# Reshaping a nanobody's interface with a DnaB-like domain

The starting design was a 119-residue nanobody (VHH) whose position on its target could not be modelled with confidence. That target was a DNA helicase DnaB-like N-terminal domain-containing protein from Acetobacteraceae, and the sequence used may cover just one domain.

Target sequence: MSDSGPNRVEQAILGALLMDNRRYPVIEQIITPDHFASRPHRKLYEMIAQCIENGRLADPVTLWRELTSTGILDEYGGPKYMAELIKALPACTPS

Starting nanobody: QLQLVESGGGLVQPGGSLRLSCEASGFTFSSYAMYWYRQAPGKQRELVAFITNGGGIFYADSVKGRFTISRDNAKNTVYLQMNSLRPEDTAIYYCAKRERSGSTSETYWGKGTPVTVSS

This is the structural model for those sequences.
Amino acid sequence: MSDSGPNRVEQAILGALLMDNRRYPVIEQIITPDHFASRPHRKLYEMIAQCIENGRLADPVTLWRELTSTGILDEYGGPKYMAELIKALPACTPS
Amino acid sequence: QLQLVESGGGLVQPGGSLRLSCEASGFTFSSYAMYWYRQAPGKQRELVAFITNGGGIFYADSVKGRFTISRDNAKNTVYLQMNSLRPEDTAIYYCAKRERSGSTSETYWGKGTPVTVSS
């Protein structure tokens, strides 16, 4: 439950991926799951990465059922937390 | 029996063009994102471009506007059209496919096709 800088950076990374999966190849080159201090963020990243590597779209709609059933985001309010990740993006988010 | 076979590399003058192909077998090609990497002598292998089965495309900044990635699922082939080539593009170019199992991702590499841009 920390609002420190690592969580904000982690939120920006995940929001960018959920908004535009095309950012994954750049992010994957510099980030591994172990770089996430938040365990729920790490698990979400792993889920997003698996979808993208298997050629599938990873976004709030496609991930919702699995996130609900696994409870990965429960401590952040459940799958609706993905909307907060997208809202937390910098000014370049309109696209 | 997963195989990735690149072709189309060669020697070309600056400003020239080459089209690389990568023919894939041993997996359901249309279900996976496909990647192009390159490795110049003495440097780390770097991502050049990637394309998803849904048509999402990424280019490294160094090649954006000059290179075009595409795929033909009927031929199990991914392409890299390289235009306006520069000496800095000299490298061995590799086709790749990735597979994730939990927190671990594996990359399967082709044999590579050398590209030399020199006057």

All structures and binding outcomes here were computed, and none was checked by experiment. Numbering runs sequentially along each chain, rather than by an antibody scheme. Each mutant was built on, and compared with, the best design so far, called the template.

## The CDR loops

On the binder, lysine in place of Arg100, with alanine in place of Ser105, seemed to diminish predicted affinity. These CDR3 replacements kept a positive charge but removed hydrogen-bonding groups. Neither mutant nor template had a reliable placement, so no contact could be blamed.

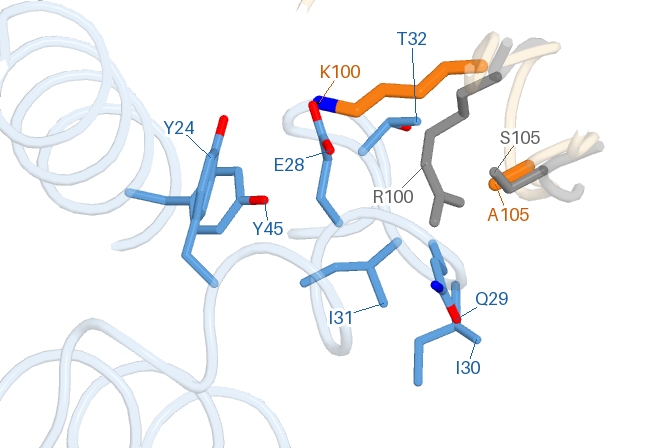
Lysine in place of Arg100 and alanine in place of Ser105, with the old binder overlaid on the new pose, old side chains gray, new ones orange, and target residues including Tyr24, Glu28 and Tyr45 blue. These views use one predicted model apiece and draw its polar contacts as dashes; the text counts only contacts that most of the models share.

Glutamine in place of Tyr32, with histidine in place of Arg98, was evaluated for binding, and the prediction was unfavorable. The binder gave up an aromatic ring in CDR1 and a dependable charge in CDR3, but the pose was too uncertain to show which mattered.

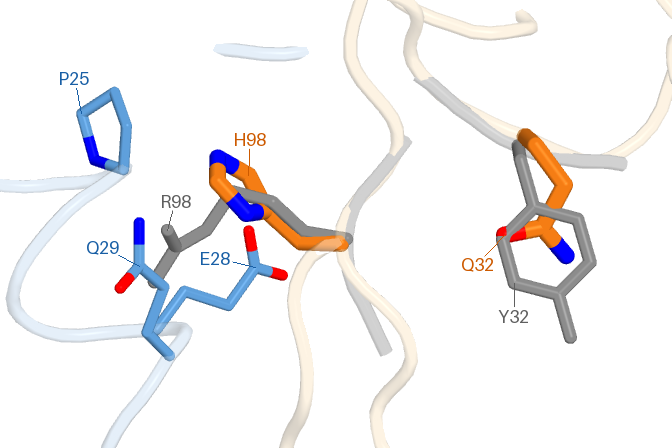
Glutamine in place of Tyr32 and histidine in place of Arg98, overlaid on the new pose with target Pro25, Glu28 and Gln29.

The next mutant carried tyrosine in place of Gly56 in CDR2; its computed affinity decreased relative to the template. A large ring demands much more room than glycine, though without a trustworthy pose the cause remained open.

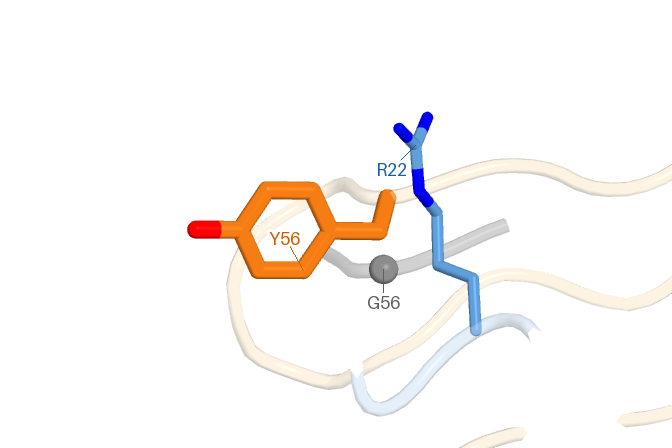
Tyrosine in place of Gly56, with target Arg22.

With the template as the baseline, threonine in place of Ser31 lowered predicted affinity. This added only a methyl group to CDR1, and there were no dependable contacts to explain the result.

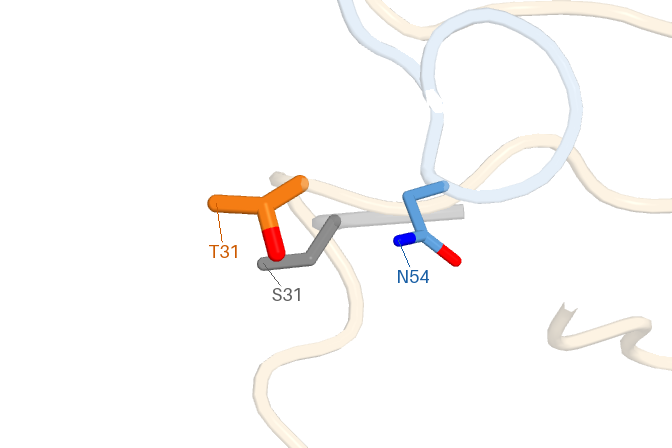
Threonine in place of Ser31, with target Asn54.

Aspartate in place of Phe50 appeared to weaken modelled binding. Exchanging an aromatic ring for a short acid may have cost CDR2 a useful nonpolar surface, but the binder's placement was still unresolved. The starting design remained the template.

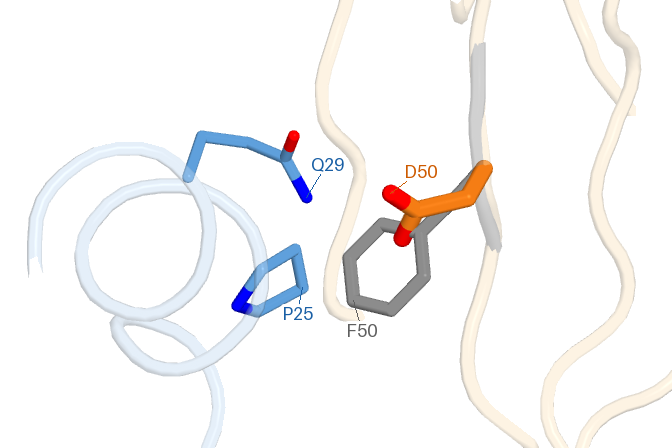
Aspartate in place of Phe50, overlaid on the new pose with target Pro25 and Gln29.

## The CDR3 base and the CDR2 turn

Lysine in place of Arg98 was assessed next, and the predicted effect on binding was favorable. The previously unsettled binder now took a defined pose, with its Lys98 forming a salt bridge to Glu28 on a target helix. Lysine's compact charged tip may have fitted there more easily than arginine's broad one. This mutant became the template.

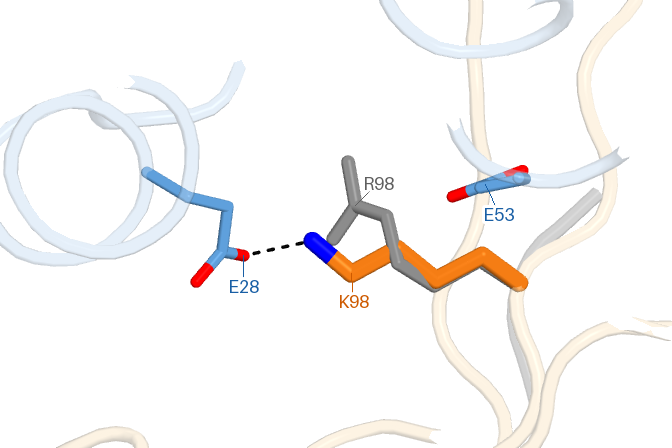
Lysine in place of Arg98, overlaid on the new pose with target Glu28 and Glu53.

In the mutant with leucine in place of Gly56, computed affinity increased. Glycine had made no lasting contact, whereas leucine lay against target Asn21 and Arg22. The pose also shifted: binder Ala33 formed a backbone-to-backbone hydrogen bond with target Glu53, and binder Phe58 met target Val26. Binder Tyr35 left target Tyr24 and Glu53 to hydrogen-bond with Glu28.

Both the added packing and the shift may have helped, and leucine was kept. Tyrosine had been tried here on an earlier template, so size alone need not explain the difference between them.

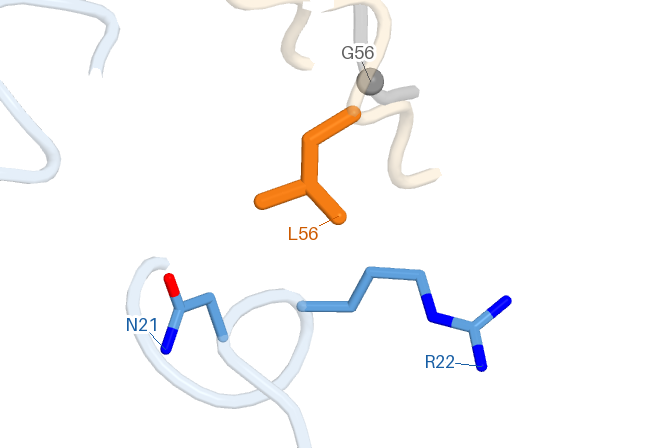
Leucine in place of Gly56, overlaid on the new pose with target Asn21 and Arg22.

Against this template, arginine back in place of Lys98 lowered predicted affinity. Both side chains rested against target Glu28 and Glu53, and arginine extended its salt bridging from Glu28 to include Glu53. However, binder Tyr35 lost its hydrogen bond to target Glu28, suggesting that extra charge pairing did not repay the disturbance to a neighbor. Lysine stayed.

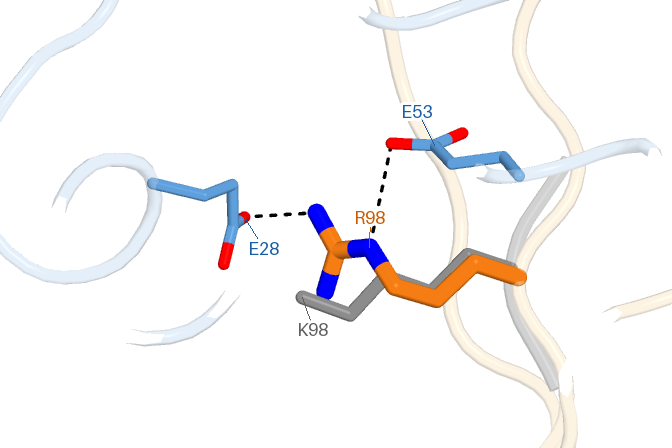
Arginine in place of Lys98, with target Glu28 and Glu53.

## Around target Glu53 and Pro25

Tyrosine in place of Arg100, together with lysine in place of Ser105, seemed to reduce modelled affinity. Binder Arg100 had hydrogen-bonded to target Tyr24 and formed a salt bridge with Glu53; tyrosine retained only the packing against Ala49 and Gln50. At binder position 105, a hydrogen bond to target Glu53 gave way to a salt bridge with Glu28.

Elsewhere, binder Tyr35 switched from target Glu28 to Glu53, and packing against target Ile52 and Pro33 was lost. Losing arginine's polar contacts was a plausible cost, although the two replacements could not be separated.

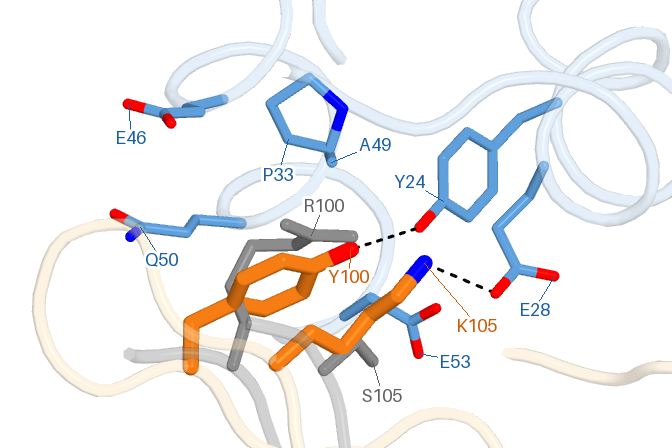
Tyrosine in place of Arg100 and lysine in place of Ser105, with target residues including Tyr24, Glu28, Ala49, Gln50 and Glu53.

Serine in place of Phe58, with arginine in place of Glu99, was evaluated for binding, and the prediction was neutral. The binder's ring had covered target Pro25 and Val26, while serine leaned on target Arg22 and hydrogen-bonded to its backbone, perhaps an even trade. Binder position 99 only grazed target Glu53 with either charge. The template was unchanged.

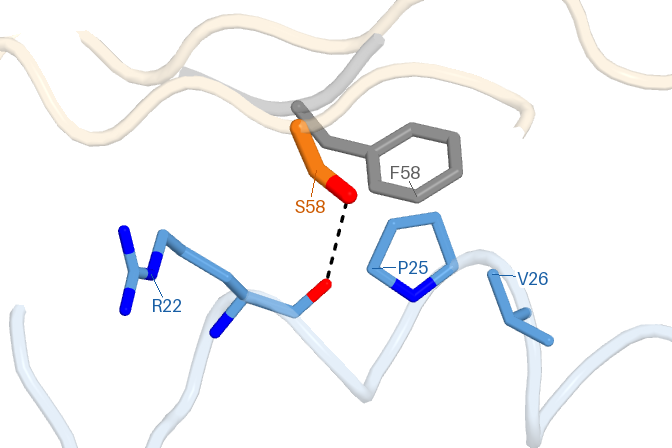
Serine in place of Phe58, with target Arg22, Pro25 and Val26.

Another mutant had proline in place of Ala33 in CDR1; expected affinity fell. Proline lay against target Glu53 and Gly55, but the backbone hydrogen bond to Glu53 disappeared. Proline has no amide hydrogen to donate, which probably contributed. Binder Tyr35 also lost its hydrogen bond to target Glu28, and binder Thr52 and Lys98 lost some packing.

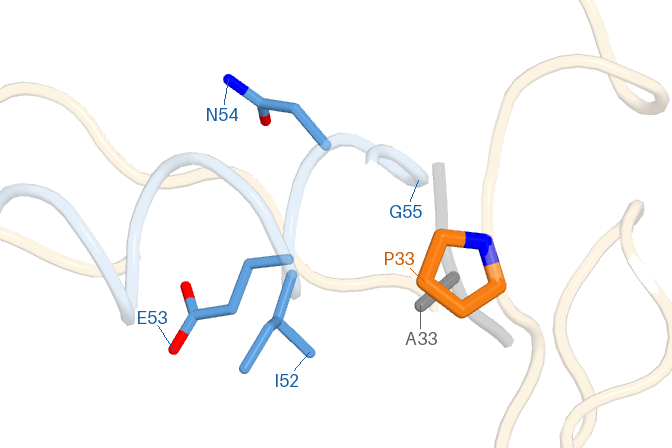
Proline in place of Ala33, with target Ile52, Glu53, Asn54 and Gly55.

## The target's Asp34 patch and the surface facing CDR2

Relative to the template, alanine in place of Ser31, with arginine in place of Ser103, raised predicted affinity. Binder position 31 merely brushed target Glu53, Asn54 and Gly55 before and after. In CDR3, Ser103 had rested on target Pro33; arginine also reached Arg42 and Glu46 and formed a salt bridge with Asp34. That pairing may have outweighed repulsion from nearby target Arg42, though this mutant alone could not assign credit. Both replacements were carried forward.

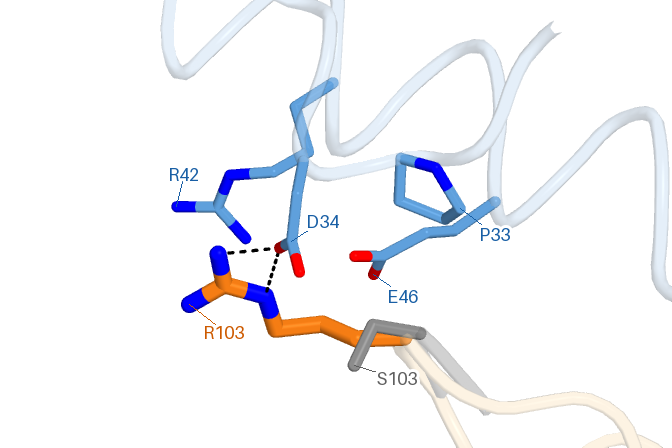
Arginine in place of Ser103, with target Pro33, Asp34, Arg42 and Glu46.

Asparagine in place of Thr52 seemed to enhance computed affinity. This CDR2 residue stayed against Gly55 in a target loop and gained a hydrogen bond to the backbone of target Ile52. The amide's longer reach probably allowed that bond, offsetting the packing lost between binder Phe50 and target Ile52, and between binder Arg100 and target Glu53. Asn52 joined the template.

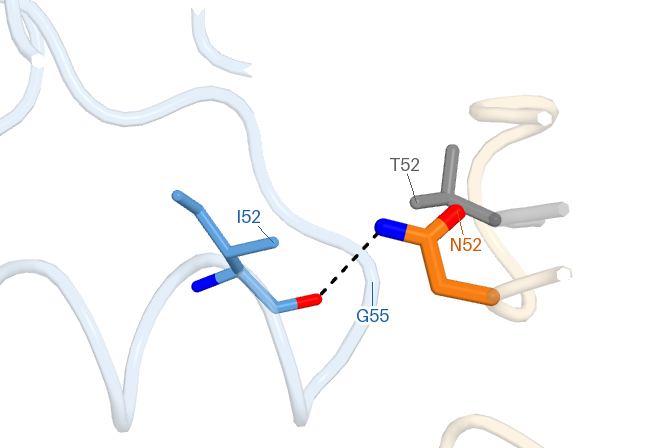
Asparagine in place of Thr52, with target Ile52 and Gly55.

For methionine in place of Phe58, combined with lysine in place of Arg103, the binding prediction was unfavorable. Methionine held target Pro25 but missed Val26. Lysine preserved the salt bridge to target Asp34, while packing against Pro33 instead of Arg42. Binder Phe50 and Arg100 regained their earlier packing, apparently without compensating. Either replacement could have been responsible.

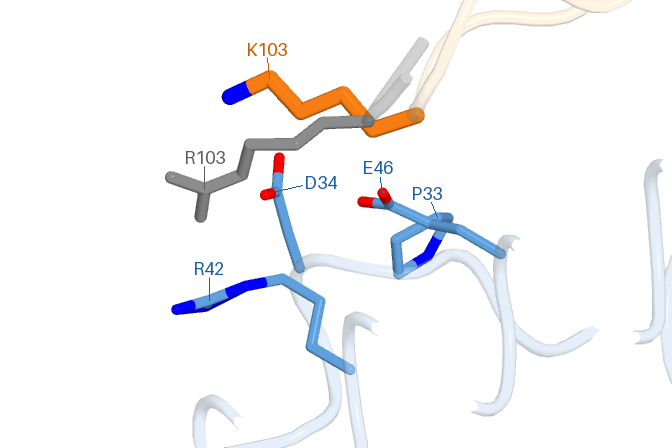
Lysine in place of Arg103, with target Pro33, Asp34, Arg42 and Glu46.

A mutant with tryptophan in place of both Ile57 and Phe58 roughly matched the template in predicted affinity. Binder position 57 still only skimmed target Arg22, and position 58 still covered target Pro25 and Val26. The larger side chains found no new partners, which may explain the tie, and neither was kept.

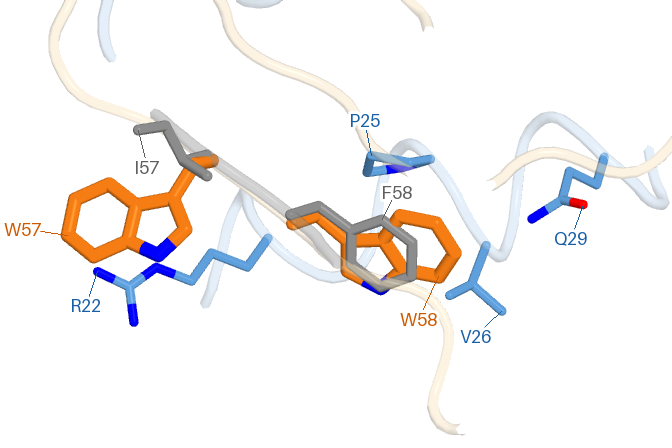
Tryptophan in place of Ile57 and Phe58, with target Arg22, Pro25, Val26 and Gln29.

From the same baseline, glutamate in place of Gly54 sharply lowered predicted affinity. The binder's glycine had scarcely met target Gly55, whereas glutamate pressed against target Arg56 and Leu57. Binder Phe50, Lys98 and Arg100 gained packing too, but Asn52 lost its hydrogen bond to the target backbone. Glycine allows turn shapes that other residues find costly, so replacing it may have strained CDR2 and displaced that bond.

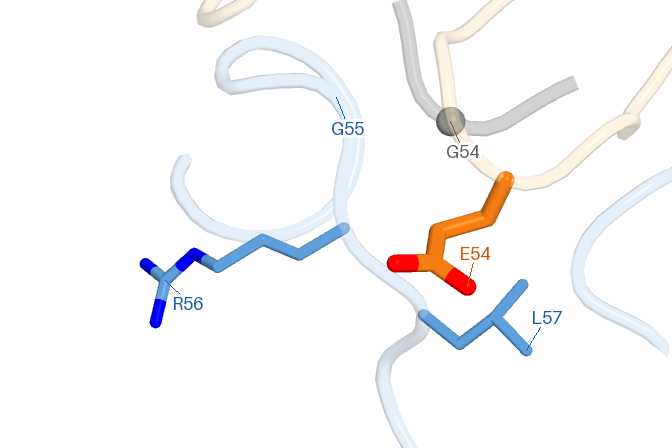
Glutamate in place of Gly54, with target Gly55, Arg56 and Leu57.

## CDR3 along the target helices

Proline in place of Arg100 appeared to diminish modelled affinity. It lay against target Ala49, Gln50 and Glu53, but could supply neither the hydrogen bond to Tyr24 nor the salt bridge to Glu53. Binder Tyr35 picked up target Glu53, and binder Arg103 moved its packing from target Arg42 to Asp34. As with tyrosine here, packing alone seemed insufficient, although proline may also have constrained the loop.

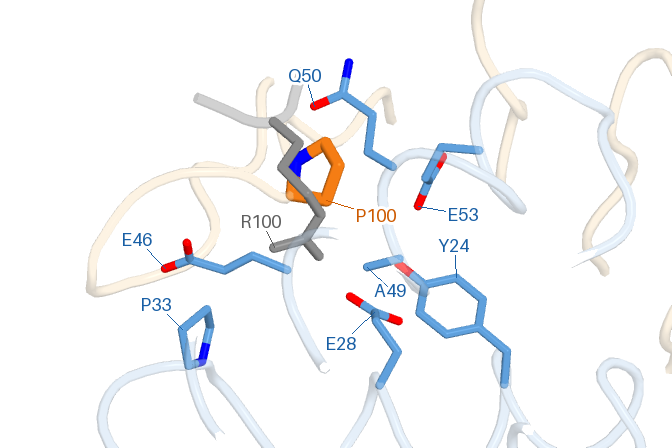
Proline in place of Arg100, with target residues including Tyr24, Ala49, Gln50 and Glu53.

Glycine in place of Arg103 was evaluated on its own, and the computed effect on binding was unfavorable. The salt bridge to target Asp34 and packing against Arg42 vanished, leaving only glancing contact with Pro33 and Glu46. New contacts from binder Tyr35 and Phe50 did not make up the difference. This single replacement supported a contribution from the arginine itself.

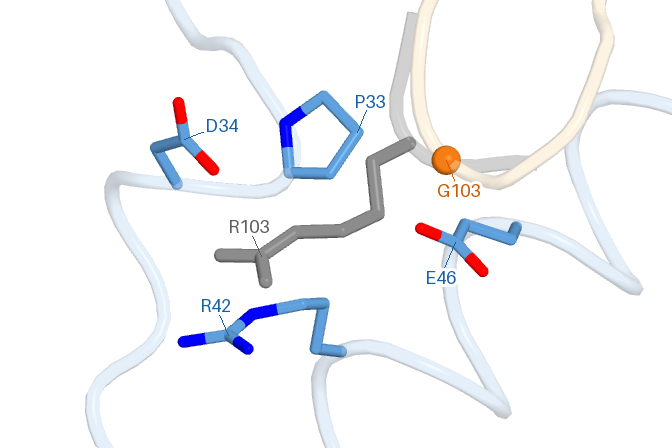
Glycine in place of Arg103, with target Pro33, Asp34, Arg42 and Glu46.

In the mutant with isoleucine in place of Leu56 and phenylalanine in place of Arg103, predicted affinity decreased. Isoleucine kept leucine's target partners, Asn21 and Arg22. Phenylalanine nestled among target Ile31, Thr32, Pro33, Phe36, Arg42, Tyr45 and Glu46, and its backbone hydrogen-bonded to Glu46, but the salt bridge to Asp34 was gone. Charge pairing may have mattered more than broad packing, though a cost from isoleucine could not be excluded.

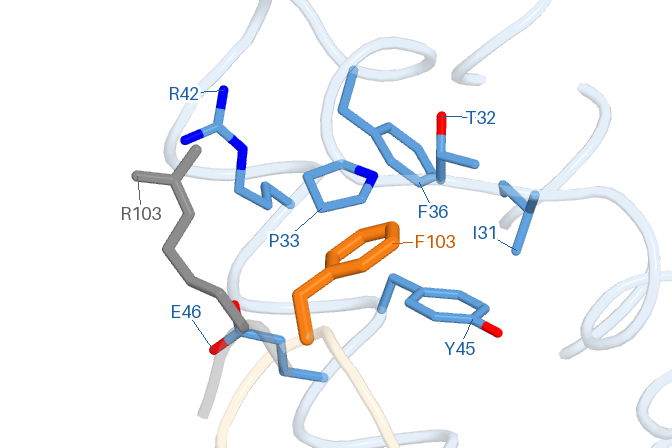
Phenylalanine in place of Arg103, with target residues including Pro33, Phe36, Arg42, Tyr45 and Glu46.

## The whole interface

The best design combined alanine in place of Ser31, asparagine in place of Thr52, leucine in place of Gly56, lysine in place of Arg98 and arginine in place of Ser103. Its predicted binding ranked far above that of the start, and its interface was modelled with moderate confidence.

Final nanobody: QLQLVESGGGLVQPGGSLRLSCEASGFTFSAYAMYWYRQAPGKQRELVAFINNGGLIFYADSVKGRFTISRDNAKNTVYLQMNSLRPEDTAIYYCAKKERSGRTSETYWGKGTPVTVSS

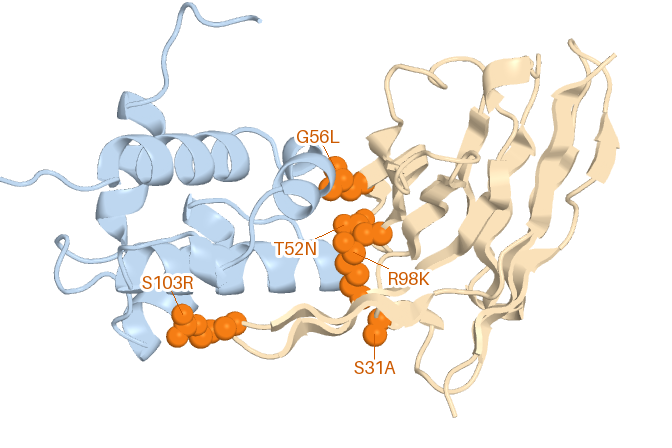
The final complex, with the target pale blue, the binder pale orange and side chains that differ from the start shown as orange spheres.

The predictions favored a positively charged CDR3 matched to the target's acids: binder Lys98 to Glu28, Arg100 to Glu53 and Arg103 to Asp34. Shape appeared to matter as well as charge, since lysine outranked arginine at position 98 in both comparisons.

They also favored backbone hydrogen bonds at the end of a target helix, from the main chain of binder Ala33 to target Glu53 and from the amide of binder Asn52 to target Ile52. Nonpolar binder side chains covered the neighboring surface: Leu56 on target Asn21 and Arg22, Phe50 on Pro25, Phe58 on Pro25 and Val26, and framework Leu47 on Pro25 and Gln29. Binder positions 57, 58 and 99 tolerated some variation in paired replacements.

Above all, the predictions argued against glutamate in place of binder Gly54. They also disfavored proline at binder position 33, aspartate at 50 and giving up either arginine at 100 or 103. Added packing generally did not rescue a mutant that had lost one of those salt bridges or backbone hydrogen bonds.